Reading the interface between a nanobody and YlbF

The surface this nanobody covers is built from helices, with aromatic and aliphatic side chains lying among a few charged and polar ones. It belongs to the cell fate regulator YlbF from Sporomusaceae, a member of the YheA/YmcA/DUF963 family. All structures here are computed, so every effect on binding is a prediction rather than a measurement.

Target sequence: MNVHDKAHELGKALRNSEEYQAFLATKQQLDGDAASKKMVQDFFKKKLTAEYELMAGNPEDKEKSEELQKMYELIMLNPKARDFIHAHMRFQQIAADIYKIIGDAVAEGMDLFGKE

Starting nanobody: QVQLVESGGGLVQAGGSLRLSCAASGRTFGNYLMGWYRQAPGKQRELVAAIHDEINPYYGDFVKGRFTISRGNAKNTVYLQMNSLSVEDTAVYYCAAREQQPFSVRVSSPSSKQYWGQGTQVTVSS

Here is the predicted structure of the unmutated complex.
């Protein structure tokens, strides 16, 4: 069995999956609507700033978290933004599932010193 | 299960420049924030710079425009260009990666791990 051949087959299956194709389609629809795209981009930028603050050791800012929630609620009322976010989340879940399957399959022995 | 390997550290004169590189391998499927921390002797580790896909990078206040973080084409490599170095920049520099959920209202998943490299020494002589 050639693991590289199987990896290429997996990549092809992912590319052809309903989840990936839905993500591409919703992204294309979003890219065609500047206002909807800006809503998603603005949310992502604010989310990213909050993530950087956590990495820097600063506590979570309650006001920024509340603003993120309000922005998300507006996104959910916008079909193009909502559909993109949902398709992105579904594809990310499938990708994470595949990574977990691979990781679990080769988990034995990965701790060099073992646990006593 | 992300492995991070730093390179590019060394000895440099004050006012000089260094470019640090960090190569990521293993689990590269998810969205990752990548960045650089540093730790000087007797000090706490501090975030130097972080980036997600080249837009809106973060820099610690002490950087003051001297450093630039960037990410390679395959998104598995992150660089830190350090210019106008001073003795206060002497530290072990660590590459880090953190998985994130970019379109969730939660800031970072509770189950997210931060992965660390082994570190590369940067020494700035006066």
């Amino acid at each position: 069995m050639n693991v590289h051949d199987k990896a290429h087959e997996l990549g092809k299956a992912l590319r052809n999956s309903e989840e990936y194709q839905a993500f591409l389609a919703t992204k294309q629809q979003l890219d065609g609507d500047a206002a909807s795209k800006k809503m998603v981009q603005d949310f992502f930028k604010k989310k990213l700033t909050a993530e950087y603050e956590l990495m820097a050791g600063n506590p979570e800012d309650k006001e920024k978290s509340e603003e993120l929630q309000k922005m998300y609620e507006l996104i959910m009322l916008n079909p193009k933004a909502r559909d993109f976010i949902h398709a992105h989340m579904r594809f990310q879940q499938i990708a994470a599932d595949i990574y977990k399957i691979i990781g679990d399959a080769v988990a034995e022995g990965m701790d060099l010193f073992g646990k006593e | 299960q992300v492995q991070l390997v730093e390179s590019g550290g060394g000895l440099v004169q004050a006012g000089g420049s260094l470019r640090l590189s960090c190569a990521a391998s293993g689990r590269t499927f998810g969205n990752y924030l990548m960045g650089w921390y540093r730790q000087a002797p007797g000090k706490q580790r501090e975030l130097v710079a972080a980036i997600h896909d080249e837009i809106n990078p973060y820099y610690g206040d002490f950087v003051k425009g001297r450093f630039t973080i960037s990410r390679g084409n395959a998104k598995n490599t992150v660089y830190l260009q350090m210019n106008s170095l001073s003795v206060e920049d002497t530290a072990v520099y660590y590459c880090a990666a953190r998985e994130q959920q970019p379109f969730s209202v939660r800031v970072s998943s509770p189950s997210s791990k931060q992965y660390w490299g082994q570190g590369t020494q940067v020494t700035v002589s006066s």

Numbering runs sequentially along each chain, without an antibody numbering scheme. The binder meets the target with its three variable loops, CDR1 to CDR3, and part of its framework. Each trial is compared with the working design, the highest-ranked variant so far.

Q: Does Pro102→Ser in CDR3 confer improved recognition of the target?

A: No, predicted recognition worsens. Proline rests against target Phe44, whereas serine hydrogen-bonds to target Gln92. Binder Leu33, His52 and Phe103 also lose contact with target Leu48, Phe44 and Val40, respectively. This wider loosening may outweigh the new bond.

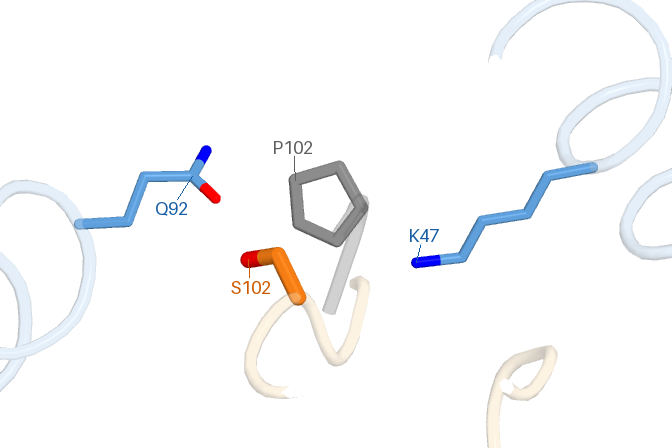
Pro102→Ser near target Lys47 and Gln92, with the old binder overlaid on the new pose, the old side chain gray, the new one orange and target residues blue. The close-ups each come from a single predicted structure, whose polar contacts are dashed; the description keeps to bonds found in a majority of the models.

Q: Does Gln114→Ile in CDR3 cost us anything in binding?

A: No cost; predicted binding holds. Glutamine only grazes target Met55, and isoleucine finds no lasting partner, which suggests a peripheral position. The mutation is not kept.

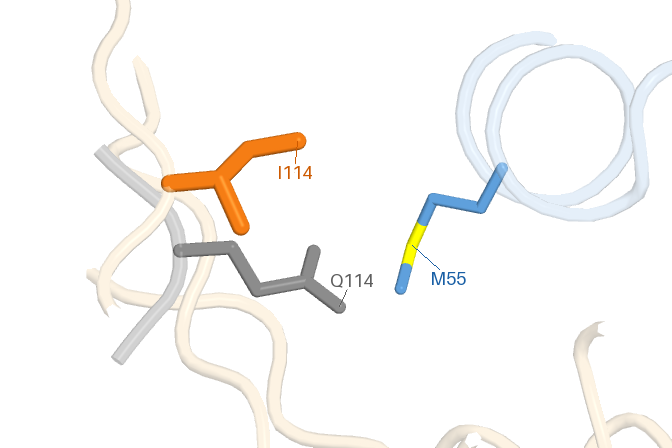
Gln114→Ile, shown with target Met55.

Q: How does Ala50→Gly in CDR2 change affinity for the target?

A: It probably lowers it, according to the model. The binder's alanine methyl sits against target Tyr52 and Met55, while glycine only brushes Tyr52. The pose shifts, and binder Tyr37 moves its hydrogen bond from the backbone of Met55 to that of Tyr52. The methyl may help seat the nanobody.

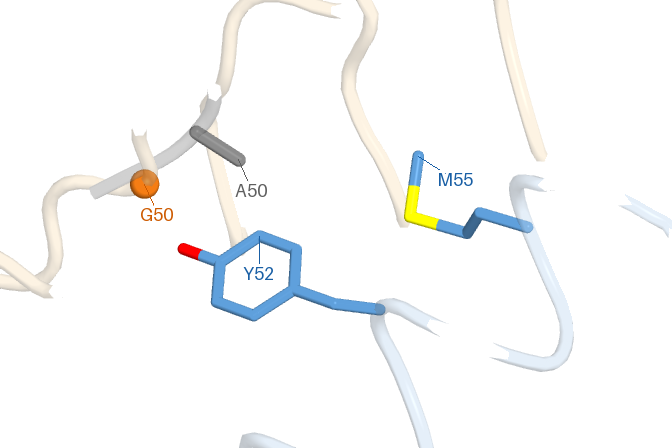
Binder Ala50→Gly beside target Tyr52 and Met55.

Q: Do Ala50→Arg in CDR2 and Val107→Ile in CDR3 improve recognition?

A: No, predicted recognition worsens greatly. Binder Ala50 had fitted against target Tyr52 and Met55, and binder Val107 against target Lys47, Ala50, Glu51 and Leu54. The variant cannot be placed reliably. A long, charged arginine may crowd the methyl's site, although the pair does not isolate that effect.

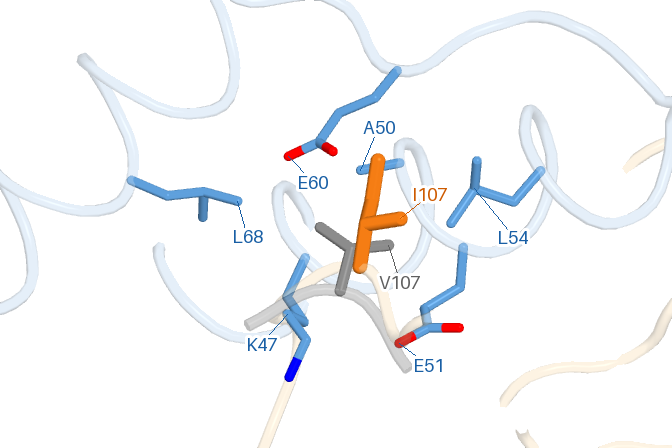
Val107→Ile overlaid on the earlier pose, near target Lys47, Ala50, Glu51 and Leu54.

Q: Does Arg106→Gly in CDR3 cost us any binding?

A: Yes, predicted binding weakens. Arginine hydrogen-bonds to target Lys47 through the backbone, and the glycine variant has no dependable pose. Glycine could in principle make the same bond, so the arginine side chain may support the loop's shape.

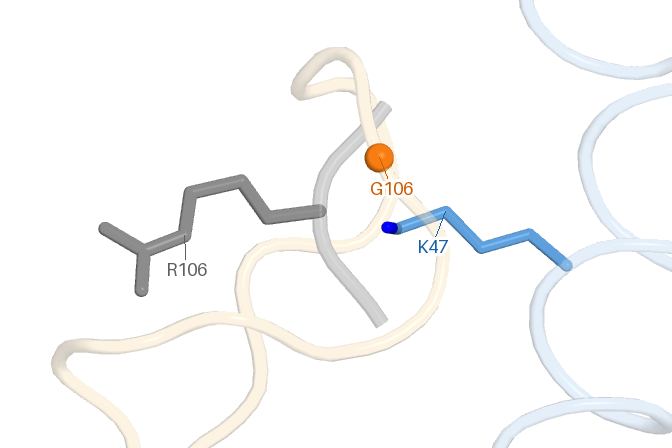
Arg106→Gly beside target Lys47.

Q: How do Leu33→Tyr in CDR1 and Pro57→Gln in CDR2 change affinity?

A: They are expected to lower it sharply. Leucine had nestled among target Leu48, Glu51, Tyr52 and Met55, while proline lightly touched Tyr52. The new placement is uncertain. Tyrosine may be too bulky, or losing proline may loosen CDR2.

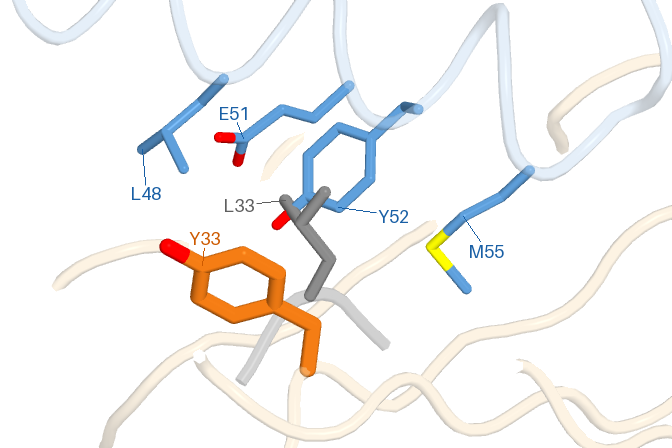
Leu33→Tyr among target Leu48, Glu51, Tyr52 and Met55.

Q: Do Ala50→Lys in CDR2 and Phe103→Trp in CDR3 confer better recognition?

A: No, modeled recognition is far worse, and no trustworthy pose emerges. Phenylalanine had occupied a largely hydrophobic pocket formed by target Val40, Phe43, Phe44, Phe84, Ile85 and His88. Tryptophan could overfill it, while lysine could crowd target Tyr52 and Met55 where alanine fitted. Either or both may be responsible.

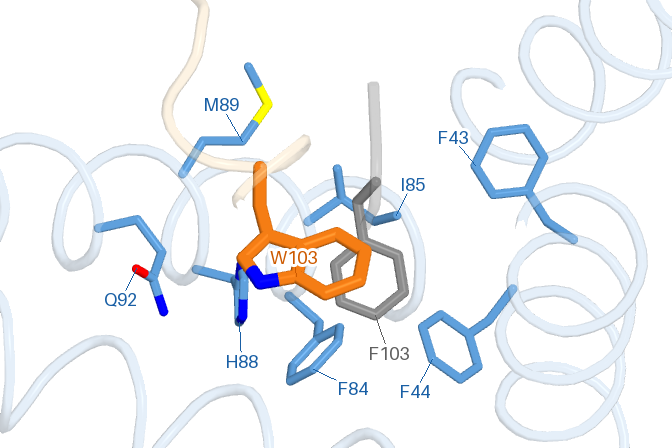
Phe103→Trp overlaid on the earlier pose, near target Phe43, Phe44, Phe84, Ile85 and His88.

Q: Is there a binding cost to Gly26→Ala in CDR1 with Pro102→Arg in CDR3?

A: No, binding is predicted to hold. Binder position 26 only skims target Tyr99 before and after. Arginine trades proline's packing against target Phe44 for glancing contacts with target Lys47, His88 and Gln92. These contacts do not clearly explain why the pair fares better than serine at 102. Neither mutation is kept.

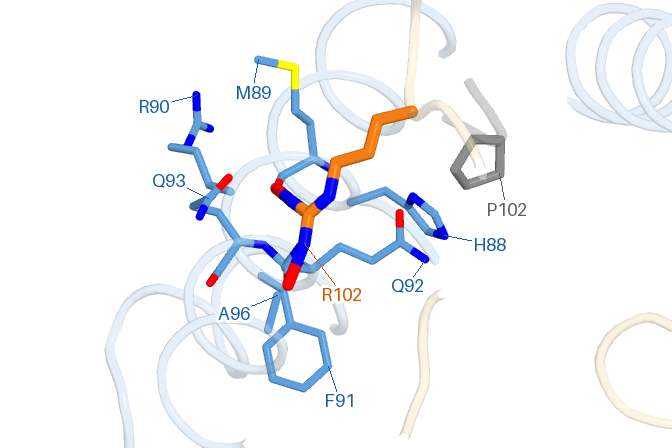
Pro102→Arg near target His88 and Gln92, with the old binder overlaid on the new pose.

Q: How do Leu33→Ile in CDR1 and Val107→Ile in CDR3 change affinity?

A: They raise predicted affinity. Ile33 keeps leucine's target partners, Leu48, Glu51, Tyr52 and Met55. Ile107 leaves target Lys47 but reaches Glu60, Ser65 and Leu68, and binder Gln100 gains packing and a hydrogen bond with target Glu51. Reshaping hydrophobic side chains may improve the fit, though neither mutation can be credited alone. Both enter the working design.

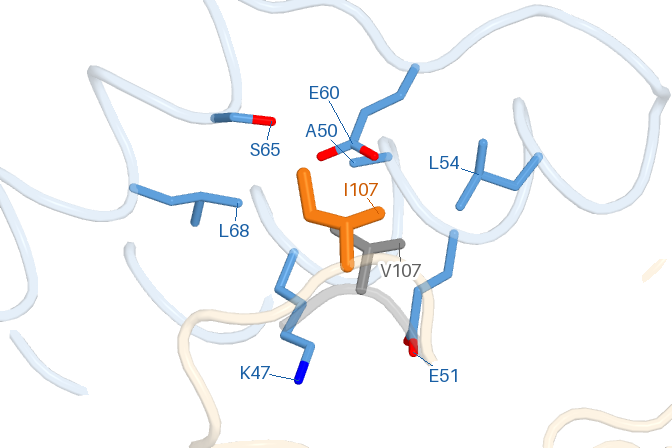
Val107→Ile with target Ala50, Glu51, Leu54, Glu60, Ser65 and Leu68.

Q: Does Gln114→Thr in CDR3 improve recognition?

A: No; predicted recognition is essentially unaffected. The faint contact with target Met55 disappears, as it did with isoleucine, again suggesting that it contributes little. Glutamine stays.

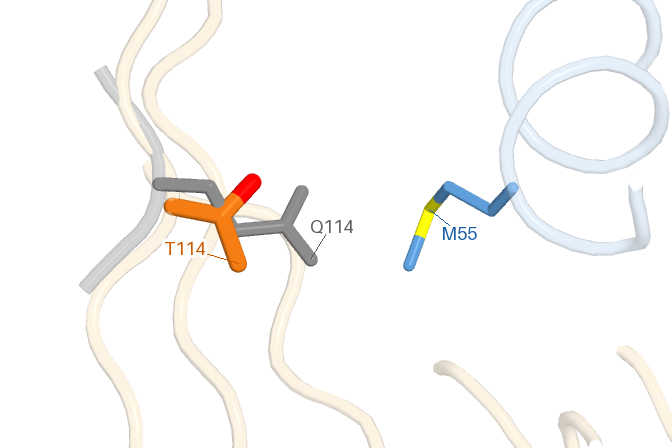
Gln114→Thr, shown with target Met55.

Q: Do Ile33→Val in CDR1 and Arg106→Ser in CDR3 cost us anything?

A: Yes, predicted binding falls steeply, leaving the pose unresolved. The shorter valine may underfill the patch around target Leu48, Glu51, Tyr52 and Met55. Serine, like glycine, may fail to hold the loop in place for its backbone bond to target Lys47. The two effects cannot be separated here.

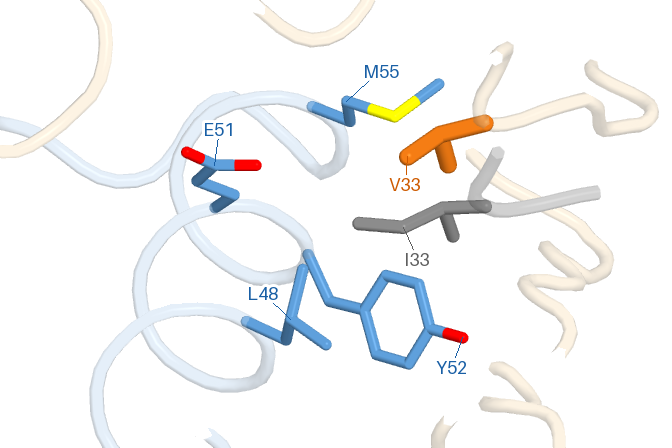
Ile33→Val among target Leu48, Glu51, Tyr52 and Met55.

Q: What do Arg27→Ile in CDR1 and Arg98→Ser in CDR3 do to affinity?

A: They probably leave it unchanged, by the model's estimate. Binder position 27 lets go of target Tyr99, while serine at 98 still meets target Met55. Binder Gln100 also loses its hydrogen bond to target Glu51. Neither arginine seems essential in this setting, but the working design keeps both.

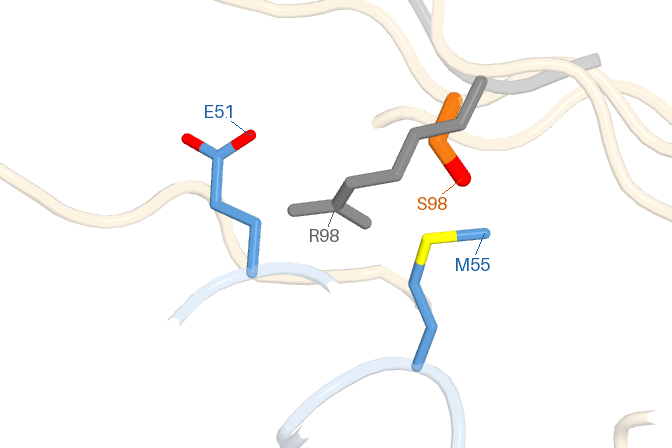
Arg98→Ser beside target Glu51 and Met55.

Q: Does Tyr58→Phe in CDR2 confer improved recognition?

A: No; computed recognition stays about the same. Both rings lie against target Tyr52, and phenylalanine also touches target Ala56. The binder's hydroxyl appears dispensable, but the mutation is not carried forward.

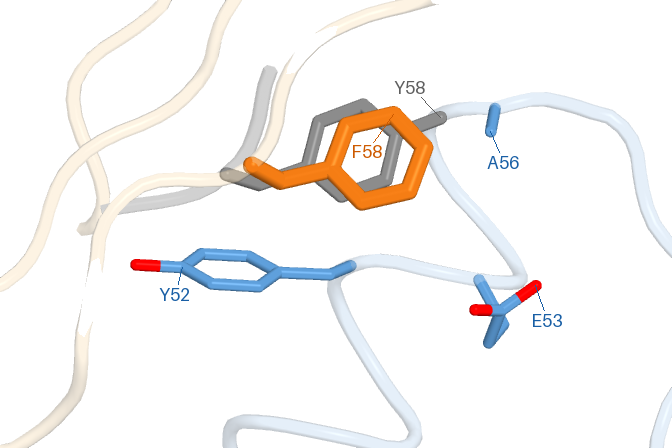
Tyr58→Phe near target Tyr52, Glu53 and Ala56.

Q: Does Gln100→Ile in CDR3 cost us anything in binding?

A: No, it gains predicted binding. Isoleucine still lies against target Glu51 but cannot make glutamine's hydrogen bond. Binder Arg98 now forms a salt bridge with that glutamate, and binder Tyr37 gains packing against target Met55, although binder Phe103 and Ile107 lose target Phe44 and Glu60, respectively. A nonpolar neighbor may leave the glutamate free to pair with arginine. Ile100 joins the working design.

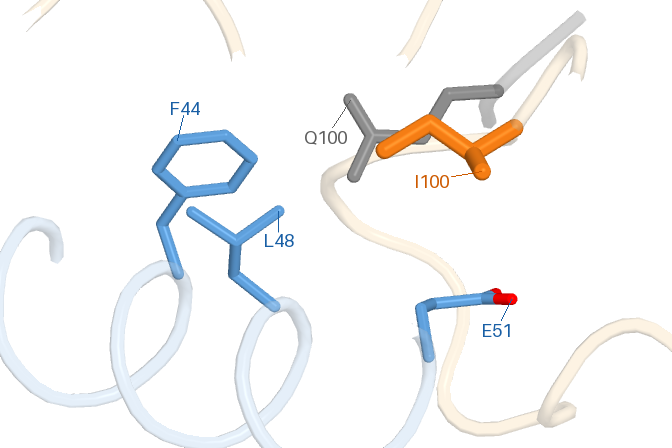
Gln100→Ile near target Phe44, Leu48 and Glu51.

Q: How do Arg98→Leu and Ile100→Asn, both in CDR3, change affinity?

A: They lower predicted affinity greatly, and the binder can no longer be positioned with confidence. Leucine cannot supply the salt bridge to target Glu51, and asparagine puts a polar amide where isoleucine lay against that residue. Removing the charge and its nonpolar neighbor together plausibly disrupts this patch.

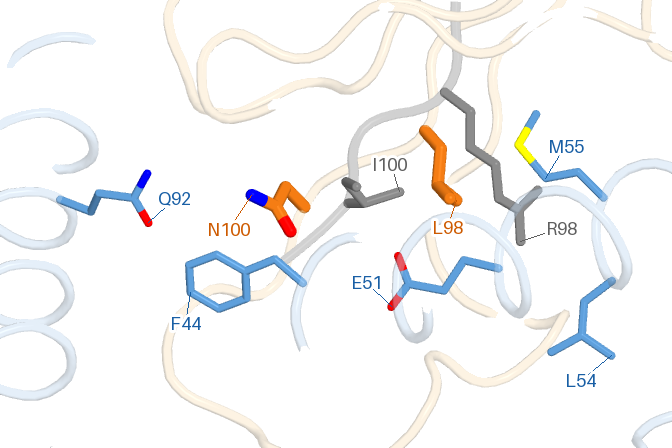
Arg98→Leu and Ile100→Asn near target Phe44, Glu51, Leu54 and Met55.

Q: Do Asn56→Phe in CDR2 and Phe103→Asn in CDR3 improve recognition?

A: No, predicted recognition worsens. Phe56 keeps the backbone hydrogen bond to target Tyr52 and adds packing against target Lys45 and Tyr52. Asn103 hydrogen-bonds to target His88 and touches Met89, but abandons target Val40, Phe43, Phe84 and Ile85. Vacating that hydrophobic pocket likely outweighs the added contacts.

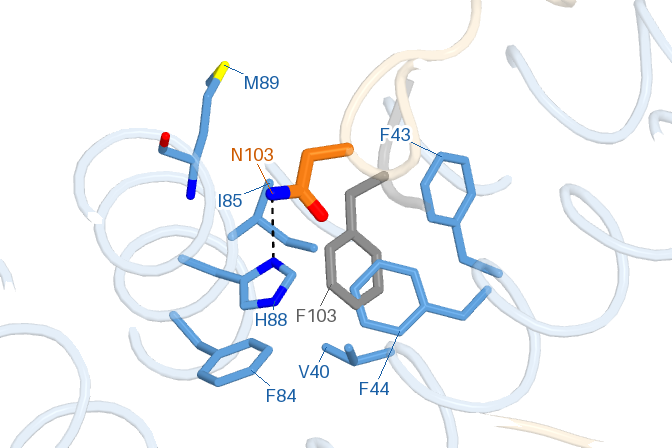
Phe103→Asn with target Val40, Phe43, Phe84, Ile85, His88 and Met89.

Q: Do Ser104→Asp and Val105→Thr in CDR3 cost us any binding?

A: No cost; modeled binding holds. Aspartate preserves the backbone hydrogen bond to target Lys47. Threonine, shaped much like valine, stays against target Phe43 and Tyr72, adds target Leu68 and Gln69, and hydrogen-bonds to the latter. The price of stripping water from polar groups may cancel these gains. Neither mutation is kept.

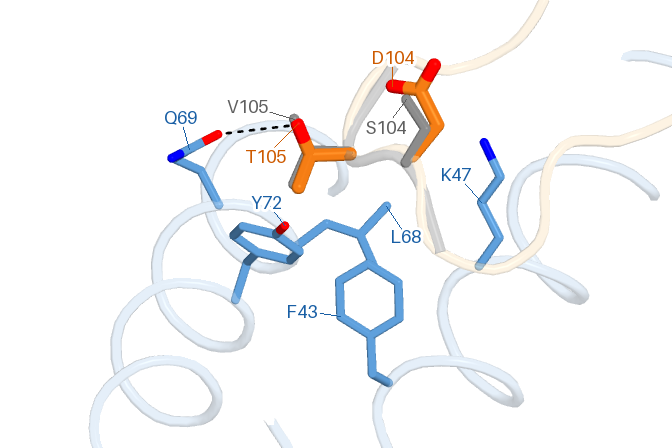
Ser104→Asp and Val105→Thr near target Phe43, Lys47, Leu68, Gln69 and Tyr72.

Q: How do Asn56→Pro in CDR2 and Ile107→Val in CDR3 change affinity?

A: They are predicted to raise it. Proline retains the backbone hydrogen bond to target Tyr52 and may stiffen CDR2 in a suitable shape. Isoleucine at 107 had been touching target Ala50 and Leu68, whereas valine lies against target Ala50, Glu51 and Leu54. Each mutation's share is unknown, and both enter the working design.

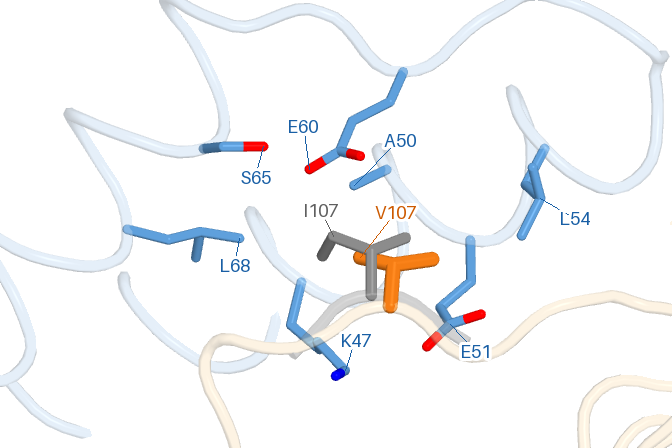
Ile107→Val near target Ala50, Glu51, Leu54 and Leu68.

The best design overall carries Leu33→Ile, Asn56→Pro and Gln100→Ile, with position 107 back at its starting valine. Its predicted binding is far better than that of the starting nanobody, and its interface is modeled with confidence.

Final nanobody: QVQLVESGGGLVQAGGSLRLSCAASGRTFGNYIMGWYRQAPGKQRELVAAIHDEIPPYYGDFVKGRFTISRGNAKNTVYLQMNSLSVEDTAVYYCAAREIQPFSVRVSSPSSKQYWGQGTQVTVSS

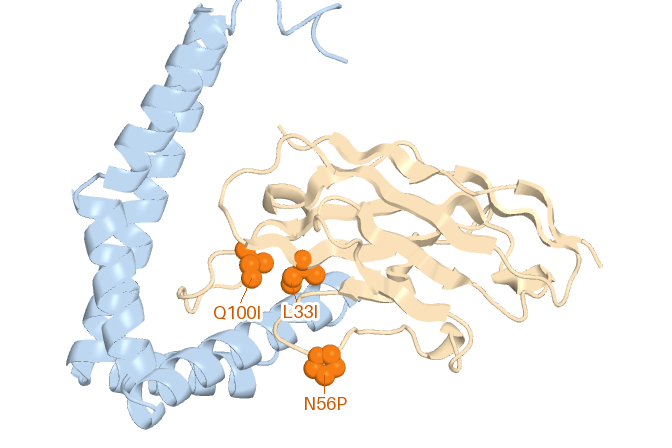
The final complex, with the target pale blue, the binder pale orange and the side chains that differ from the start as orange spheres.

Against this target, the predictions favor closely fitted nonpolar side chains along the helix bearing target Leu48, Glu51, Tyr52 and Met55. On the binder, that means isoleucine at 33, alanine at 50, an aromatic ring at 58 and valine or isoleucine at 107, with framework Tyr37 and Leu47 covering target Met55. Target Glu51 is best served by a positive charge at binder 98 beside a hydrophobic residue at 100. Proline suits binder 56, at least together with valine at 107.

The predictions also favor phenylalanine at binder 103, in the pocket lined by target Val40, Phe43, Phe84, Ile85 and His88, and a small branched residue at binder 105. Binder positions 101, 104 and 106 hold target Lys47 through backbone hydrogen bonds, with arginine preferred at 106, while binder 114 tolerates change.

The clearest things to avoid in the binder are glycine at 50 or 106 and serine at 102. Paired mutations also argue, less directly, against long charged residues at 50, tyrosine or valine at 33, tryptophan or asparagine at 103, and giving up Arg98 and Ile100 together.